Researcher: The target is a DUF1905 domain-containing protein from Agreia bicolorata, possibly just one domain of it: MKPVIFDAQLYSLPSTNAWVFVSLPLDASDEIRERTSVPRPGFGSVYVTATIGSTTWTTSIFPESGGGPYVLPVKKTVRSAEGIAVGDTATVTVEIDLSRY

The starting binder is a nanobody: QVQLQESGGGLVQAGGSLRLSCAASGRVSDIEIMGWYRQAPGKERELVATINPLETAKYADSVRGRFTIARDNAKNTVYLQMNSLNPEDTAVYYCNAKIHPGSSIYRESYWGQGTQVTVSS

Co-folded model of the target and the binder:
């Protein structure tokens, strides 16, 4: 799968104030969901390599209930390194090795 | 490295309730999935409940509707509210955290020491 490159606003959920997320585009999420449909542990999560600015890290994206976009947690170390916070818009690159699925 | 501390276990009558807690310390910012497992004497450790960063929960069929998992990400703590307990729930309950440890693409599991839950008839 080609890298997914998108702009997204950083947000938190009221119940998960310590977590910060970005949402992937829905069309990319639909493709990822279709191509990773094999049943597996881990809430249907997909391992990814993510990049924001100059920071690249490995993590997971998680599907929302009801078939919405995948969400990517943006951990504090990444936010500190890139100087970004809730409410900011970042350019995000997500890479997936689909051969793992 | 993550350390997990369980509390809240004990002896309870059938039909009763208990609330387990598990506090995480160490590399807590890397924790993605937390959960509870249990092991009864002579049985394998089995999943009870897990919860992801979006607070989506999964339950074993045997506890669905009776148990509720919740997490407090600000305190790095996961809870298990256990209602309508029966003797088949008697087990050692283990807290588990799954993390991404940096350069590895795969999650690693960390376990607590366990807390005994005993349900008398």
């Amino acid at each position: 799968m080609k890298p997914v490159i998108f702009d997204a606003q950083l947000y938190s959920l009221p119940s998960t104030n310590a977590w910060v997320f970005v949402s992937l585009p829905l069309d990319a999420s639909d493709e990822i969901r279709e191509r990773t449909s094999v049943p597996r542990p881990g809430f249907g999560s997909v391992y990814v390599t993510a990049t924001i600015g100059s920071t690249t890290w490995t993590t997971s994206i998680f599907p929302e209930s009801g078939g919405g976009p995948y969400v990517l947690p943006v951990k504090k170390t990444v936010r500190s390194a890139e100087g970004i916070a809730v409410g900011d818009t970042a350019t995000v690159t997500v890479e997936i090795d689909l051969s793992r699925y | 490295q993550v350390q997990l501390q369980e509390s809240g276990g004990g002896l309870v009558q059938a039909g009763g309730s208990l609330r387990l807690s598990c506090a995480a310390s160490g590399r807590v910012s890397d924790i993605e999935i937390m959960g509870w497992y249990r092991q009864a004497p002579g049985k394998e450790r089995e999943l009870v409940a897990t919860i992801n960063p979006l607070e989506t929960a999964k339950y074993a069929d045997s506890v669905r509707g009776r148990f509720t998992i919740a997490r407090d990400n600000a305190k790095n703590t996961v809870y298990l509210q256990m209602n309508s307990l029966n003797p088949e729930d008697t087990a050692v309950y283990y807290c588990n955290a799954k993390i991404h440890p940096g350069s590895s693409i795969y999650r690693e599991s960390y376990w607590g020491q366990g807390t005994q839950v005993t349900v008398s008839s």

How does it sit?

Modeller: All structures and binding changes here come from a model's assessment of each variant's interface, not from measurement. Numbering is sequential along each chain, not an antibody scheme.

In CDR1, Asp30 forms a salt bridge with target Lys75, Glu32 hydrogen-bonds to target Thr59 and Ser60, and Ile33 rests on target Phe43 and Phe62. CDR2 covers those phenylalanines too, with its Pro53 also against target Trp19 and Phe21. Framework Asn73 hydrogen-bonds to that tryptophan. CDR3 lies across the target's strand residues Tyr47 and Thr58 to Ser60, reaching target Arg100.

Researcher: What do I99L and R107Q do in CDR3?

Modeller: Predicted binding is reduced, and the model cannot place the variant reliably. Binder Ile99 has no consistent contact, whereas Arg107 hydrogen-bonds to target Ser45 and Ser60 and lies against Tyr47. Shorter, neutral glutamine may not manage all that, though either change could be responsible.

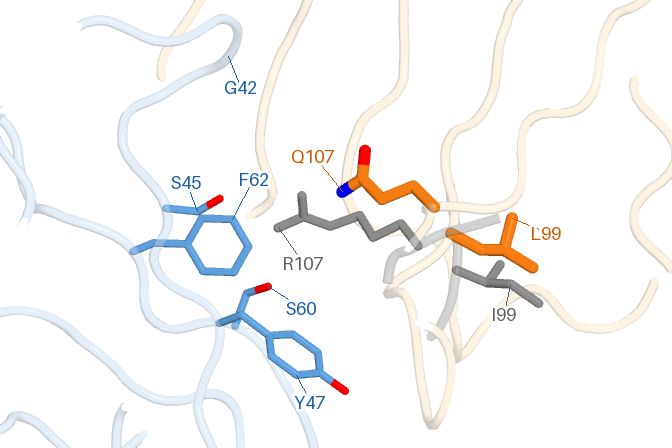
R107Q and I99L near target Ser45, Tyr47 and Ser60, with old side chains gray, new ones orange and target residues blue. In every panel, a dashed line is a polar contact in that particular model; only those that persist from model to model count as bonds in the text.

Researcher: What about S29D in CDR1 with S104K in CDR3?

Modeller: The pair is predicted to stabilize the complex greatly and becomes the running best. Binder Ser29 only grazes target Lys75. Aspartate nestles against Lys75 and Lys76, hydrogen-bonding to the backbone of Lys76 and Thr77 and to the Thr77 side chain. A carboxylate plausibly suits this positively charged helix start. Binder Lys104 keeps serine's backbone bond to target Thr58, and its contribution isn't separated.

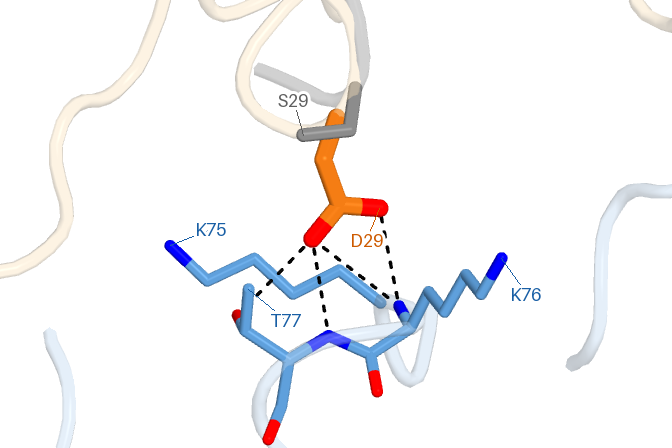
S29D beside target Lys75, Lys76 and Thr77.

Researcher: How does a trial of D29Y, E32I and P53I fare?

Modeller: It is computed to be highly unfavorable, with no trustworthy pose. The binder gives up the carboxylates that bond to target Thr77, Thr59 and Ser60, along with the proline among the target's aromatics. Any of these losses could matter.

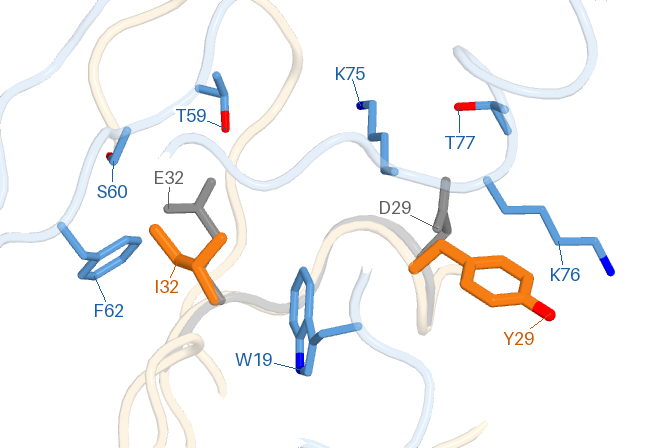
D29Y and E32I, laid onto the earlier pose, near target Thr59, Ser60 and Lys75 to Thr77.

Researcher: And T56R in CDR2 with S103G in CDR3?

Modeller: They are predicted to be harmful. Binder Arg56 keeps threonine's contact with target Phe43, adding a salt bridge to Glu64 and a hydrogen bond to Ser65. Binder Gly103 takes over a backbone bond to target Thr58 from Gly102, while binder Tyr106 leaves target Tyr47 and Arg100. That loss may outweigh the new bonds.

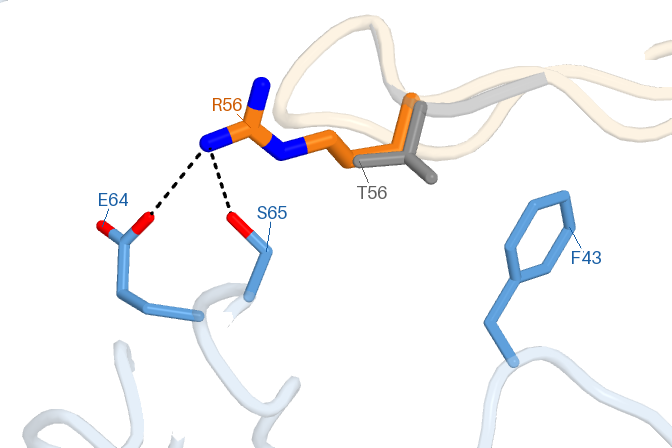
T56R with target Phe43, Glu64 and Ser65.

Researcher: What happens with D29H and I105V?

Modeller: Predicted binding is reduced. Binder His29 touches target Lys76 but lacks aspartate's hydrogen bonds to the helix, a likely cost. Binder Val105, like isoleucine, still meets target Arg100.

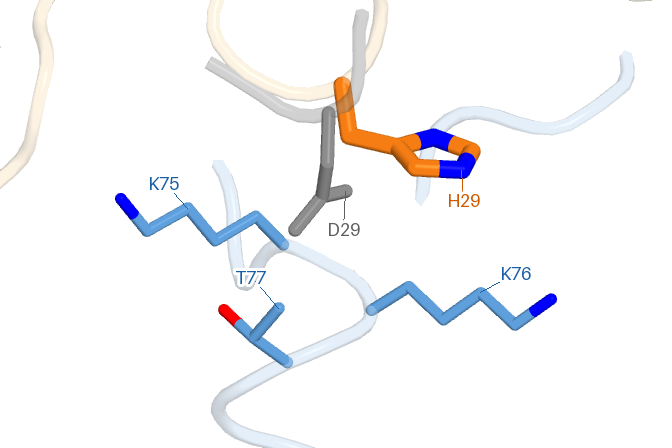
D29H beside target Lys75, Lys76 and Thr77.

Researcher: Suppose CDR3 takes I105L and R107P.

Modeller: That is predicted to destabilize the complex. Binder Pro107 stays against target Tyr47 but cannot donate arginine's hydrogen bonds to Ser45 and Ser60. Binder Leu105 only brushes target Arg100, where isoleucine makes firm contact, so both positions loosen.

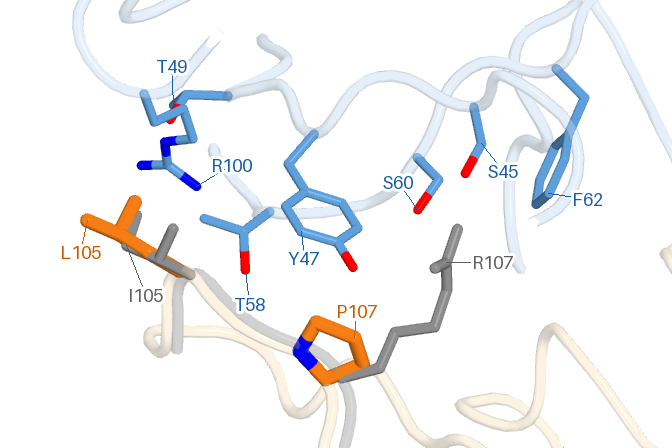
I105L and R107P near target Ser45, Tyr47, Ser60 and Arg100.

Researcher: What about I33M in CDR1 and T50F in CDR2?

Modeller: The combination is computed to be unfavorable. Both binder positions still touch target Phe43, but Met33 loses isoleucine's contact with target Phe62. Hydrogen bonds from binder Asp72 and Asn73 to target Asn17 and Trp19 also disappear, perhaps because the added bulk shifts the binder.

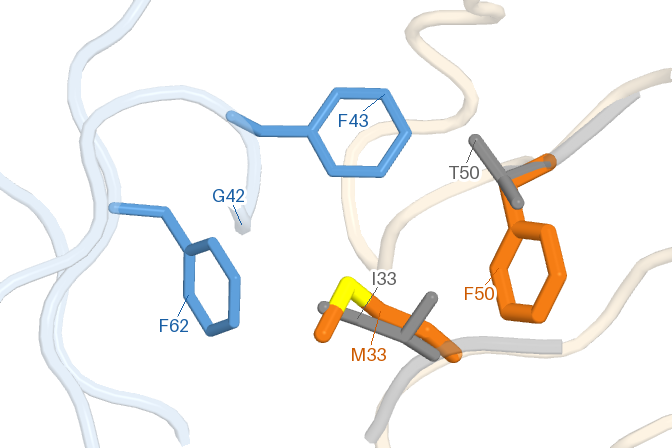
I33M and T50F with target Gly42, Phe43 and Phe62.

Researcher: And T56R paired with Y106P?

Modeller: Predicted binding is reduced. Binder Arg56 now scarcely reaches target Phe43 and forms no salt bridge, so that earlier bond looks undependable. Binder Pro106 gives up tyrosine's packing against target Tyr47 and Arg100, and Gly102 loses its backbone bond to target Thr58. Proline may distort the loop.

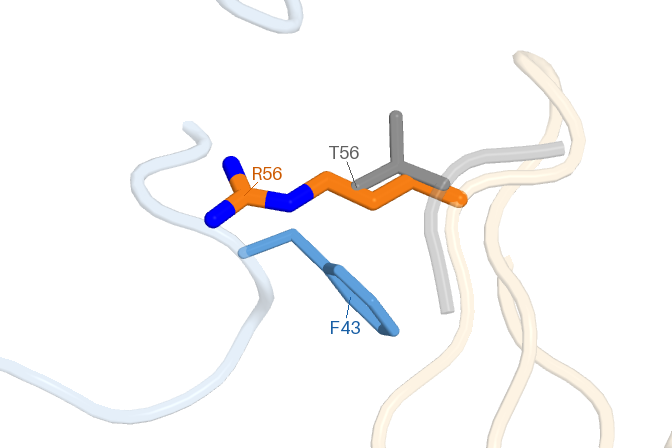
T56R beside target Phe43.

Researcher: How do I33H and T50I compare?

Modeller: They are predicted to destabilize the complex severely. Binder Ile50 keeps threonine's contact with target Phe43, but His33 only skims the phenylalanines that isoleucine covers. Binder Asp29 also slips from target Lys75 and Lys76. A polar ring may fit this hydrophobic patch poorly, although histidine isn't tested alone.

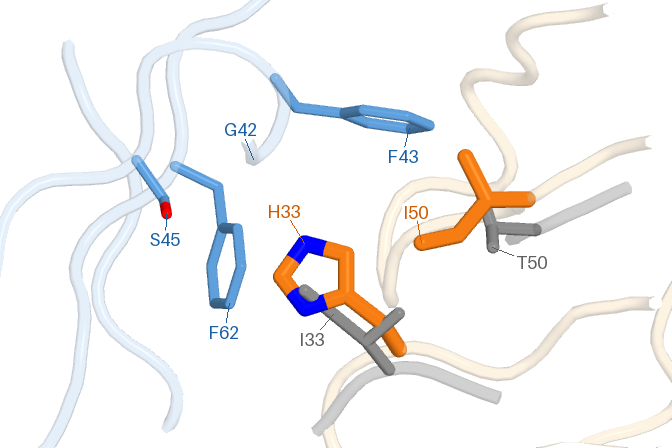
I33H and T50I near target Gly42, Phe43 and Phe62.

Researcher: What comes of P53F, I105L and R107P together?

Modeller: Predicted binding is sharply reduced, and the pose is uncertain. The CDR3 pair is already computed to be unfavorable. Replacing the binder's compact Pro53 with phenylalanine may additionally crowd target Trp19, Phe21 and Phe62.

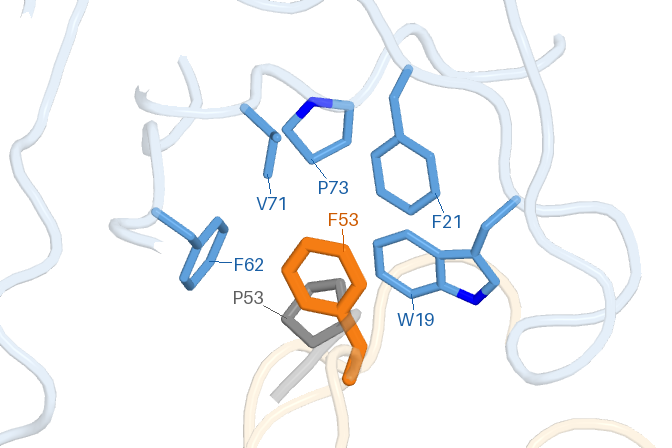
P53F among target Trp19, Phe21, Phe62 and Pro73.

Researcher: And A57T in CDR2 with S103G and I105L?

Modeller: Predicted binding is improved, and all three carry forward in the running best. Binder Leu105 lies against target Tyr47, Val48 and Thr58, with a backbone bond to the Arg100 that isoleucine leans on. Binder Gly103 again takes over the bond to target Thr58, and Tyr106 again withdraws. Binder Thr57, like alanine, hardly meets target Phe43. Leucine may be compensating for the tyrosine, but its fit seems to depend on neighbors, since it sits loosely alongside R107P.

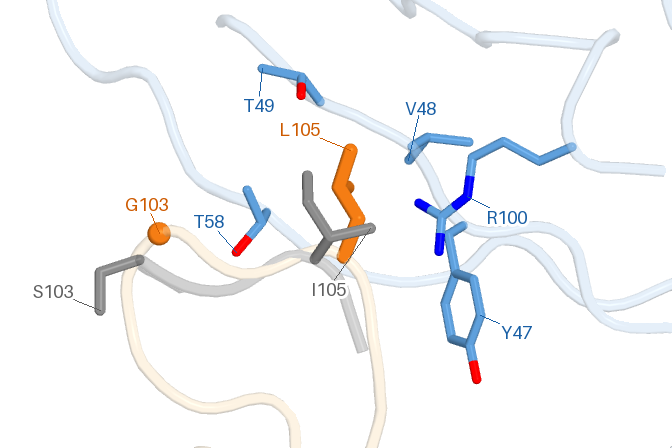
I105L and S103G with target Tyr47, Val48, Thr58 and Arg100.

Researcher: What do E55D and T56A do in CDR2?

Modeller: Predicted binding is essentially unchanged, so the running best stays. The shorter binder Asp55 draws back from target Ser15 and Thr16, while Ala56 still touches target Phe43. Neither glutamate's reach nor threonine's hydroxyl seems essential.

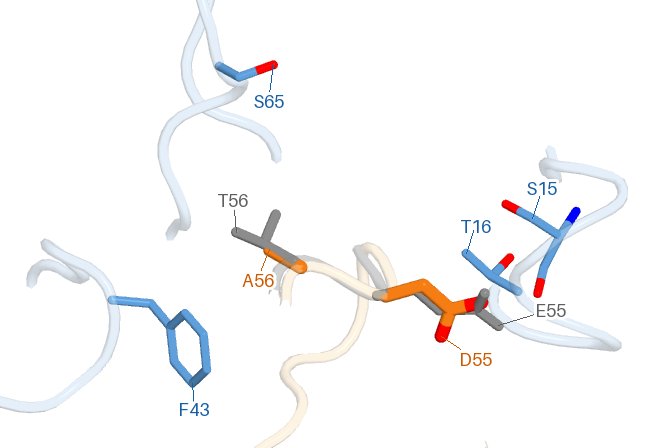
E55D and T56A near target Ser15, Thr16 and Phe43.

Researcher: How about D29W and I33L in CDR1?

Modeller: They are computed to be very unfavorable, and no dependable pose emerges. Binder Asp29 only grazes the target helix in the current model, so lost bonds don't readily explain this. Tryptophan may be too bulky there, or leucine may fit target Phe43 and Phe62 less well than isoleucine.

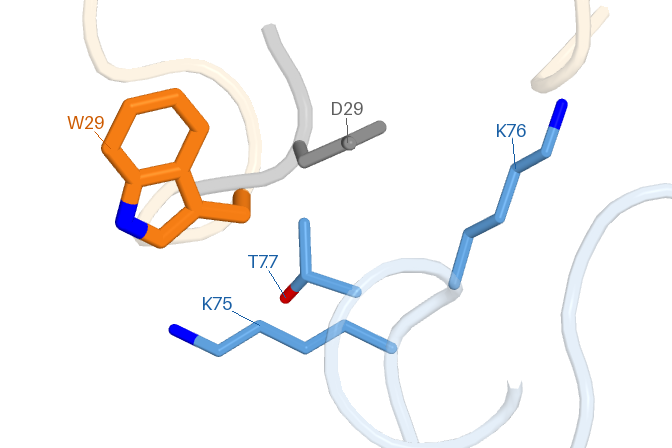
D29W near target Lys75, Lys76 and Thr77.

Researcher: And a trial of E55L, P101V and G103S?

Modeller: It is predicted to be harmless but no advance, and isn't kept. Binder Leu55 touches target Ser15 and Thr16 as glutamate does, suggesting charge matters little there. Binder Val101 loses proline's faint contact with target Thr58, and the backbone bond to that threonine moves from binder position 103 back to Gly102.

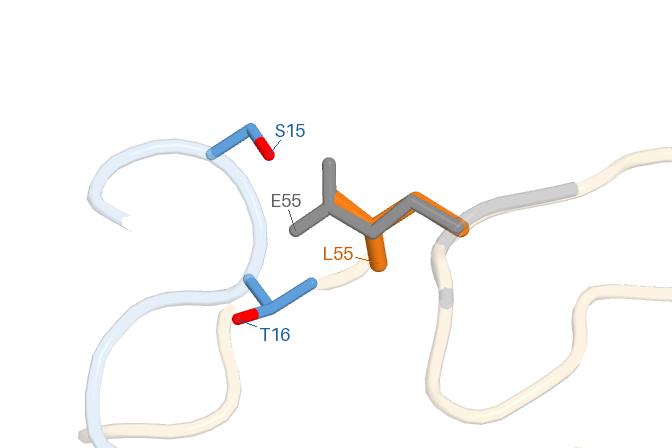
E55L beside target Ser15 and Thr16.

Researcher: What follows from E32T and L105V?

Modeller: Predicted binding is greatly reduced. Binder Thr32 touches target Phe62 but loses glutamate's hydrogen bonds to Thr59 and Ser60. Binder Val105 contacts only target Arg100, abandoning Tyr47, Val48 and Thr58, and binder Lys104 and Arg107 lose contacts too. Both replacements are probably too short.

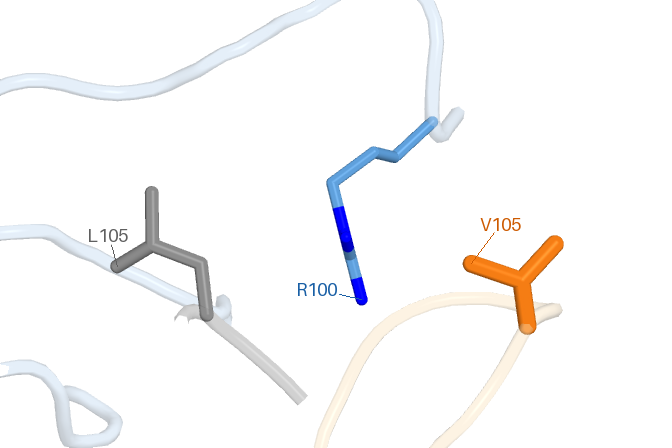
L105V beside target Arg100, with the old binder laid onto the new pose.

Researcher: What about G103R with R107P?

Modeller: The pair is predicted to be harmful. Binder Pro107 again keeps target Tyr47 but forfeits the bonds to Ser45 and Ser60. Binder Arg103 hardly touches target Thr58, whose backbone bond passes to binder Gly102, and Leu105 loosens. An arginine elsewhere in the loop apparently cannot stand in for Arg107.

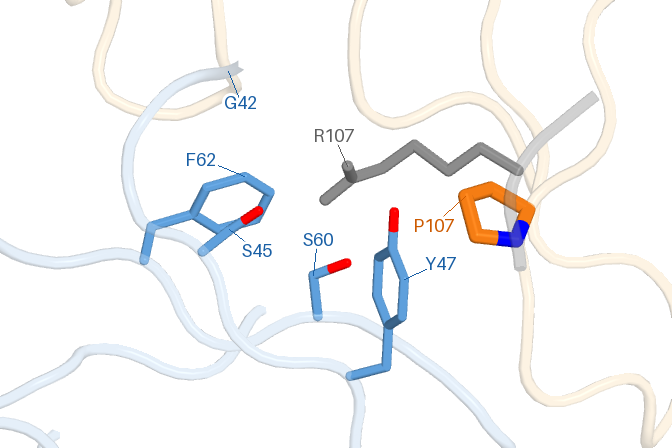
R107P near target Ser45, Tyr47 and Ser60.

Researcher: And T50I with R107K?

Modeller: They are predicted to destabilize the complex strongly. Binder Lys107 retains target Ser45 and Tyr47 but misses Ser60, so arginine's broad guanidinium may matter beyond its charge. Binder Ile50 still meets target Phe43, but binder Ile33 leaves target Phe62 and Leu105 leaves target Tyr47. T50I also accompanies an earlier large predicted loss, so it may share the blame.

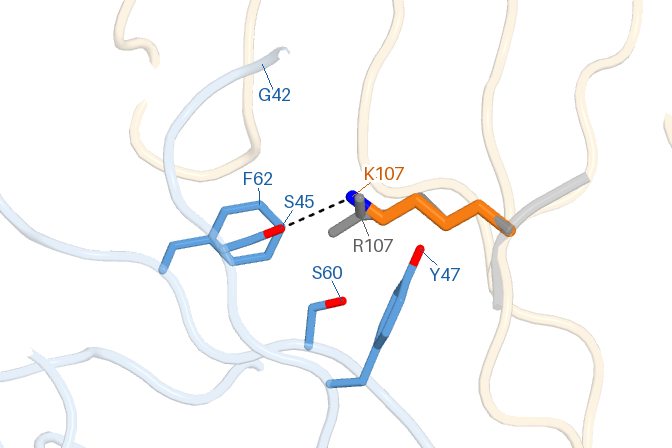
R107K near target Ser45, Tyr47 and Ser60.

Researcher: How do H100T and G102D fare in CDR3?

Modeller: They are computed to be favorable and join the running best. Binder Thr100 sits against target Thr58 and Thr59, where histidine touches Tyr47 and Thr59. Binder Arg107 gains a backbone bond to target Tyr47, perhaps because the smaller neighbor lets the loop settle. Binder Asp102, like glycine, only skims the target strand, so contacts don't reveal its role.

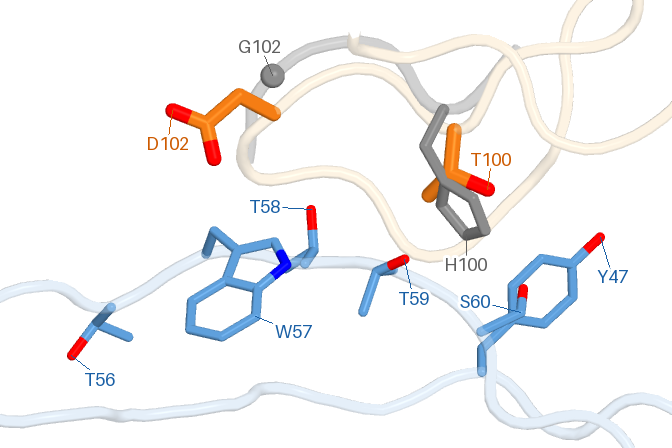
H100T and G102D near target Tyr47 and Thr56 to Ser60.

Researcher: What about D29N, P53F and L105K?

Modeller: Predicted binding is reduced by a wide margin. Neutral binder Asn29 leaves the target helix, and Glu32 loses its bonds to target Thr59 and Ser60. Binder Phe53 keeps proline's partners, though its bulk may displace CDR1. Binder Lys105 trades contact with target Val48 for a hydrogen bond to Thr49, and binder Asp102 gains a salt bridge with target Lys75. These gains apparently cannot offset the CDR1 losses.

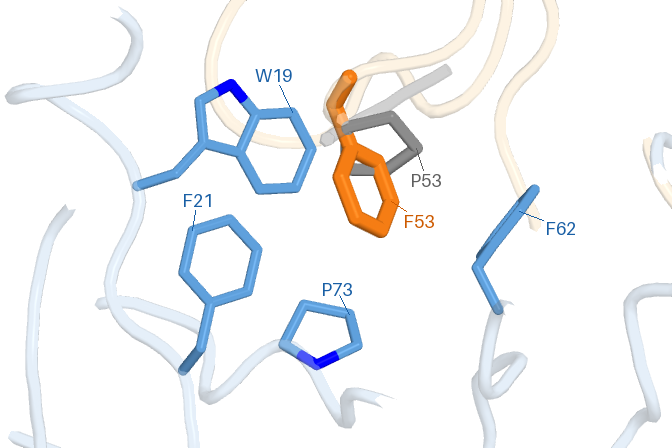
P53F among target Trp19, Phe21, Phe62 and Pro73.

Researcher: Which design is best overall?

Modeller: The one carrying S29D, A57T, H100T, G102D, S103G, S104K and I105L. Its modelled interface is confident, and its predicted binding is greatly improved over the start.

Its sequence is: QVQLQESGGGLVQAGGSLRLSCAASGRVDDIEIMGWYRQAPGKERELVATINPLETTKYADSVRGRFTIARDNAKNTVYLQMNSLNPEDTAVYYCNAKITPDGKLYRESYWGQGTQVTVSS

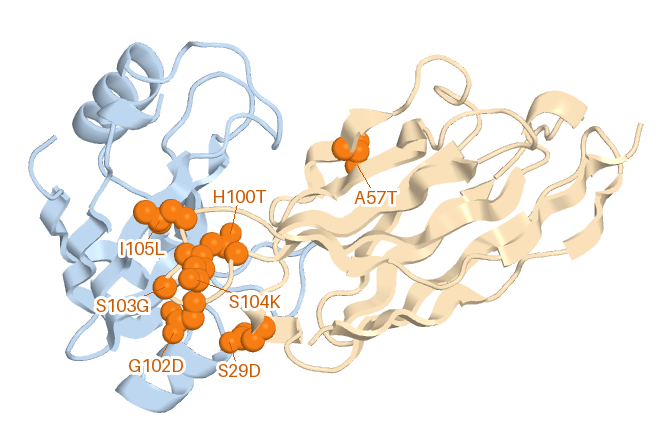
The final complex, with the target pale blue, the binder pale orange and side chains that differ from the start as orange spheres.

Researcher: What does this target want from a binder?

Modeller: The changes come in groups, so individual preferences are inferences. The predictions favor acidic CDR1 side chains: Asp29 at the target's Lys75 to Thr77, Asp30 paired with target Lys75, and Glu32 reaching target Thr59 and Ser60.

Against the target's aromatics, Trp19, Phe21, Phe43 and Phe62, they favor the binder's compact Ile33, Thr50 and Pro53. Binder positions 55 and 56 look more tolerant, though both trials with Arg56 have reduced predicted binding.

In CDR3, they favor a small Thr100, backbone bonds to target Thr58, Leu105 against target Tyr47 and Val48, and Arg107 bridging target Ser45 and Ser60.

They argue against removing the carboxylate at binder position 29, shortening 32 or 105, adding bulk at 50 or 53, and replacing Ile33 or Arg107. A new salt bridge is not enough when existing contacts are lost along the way.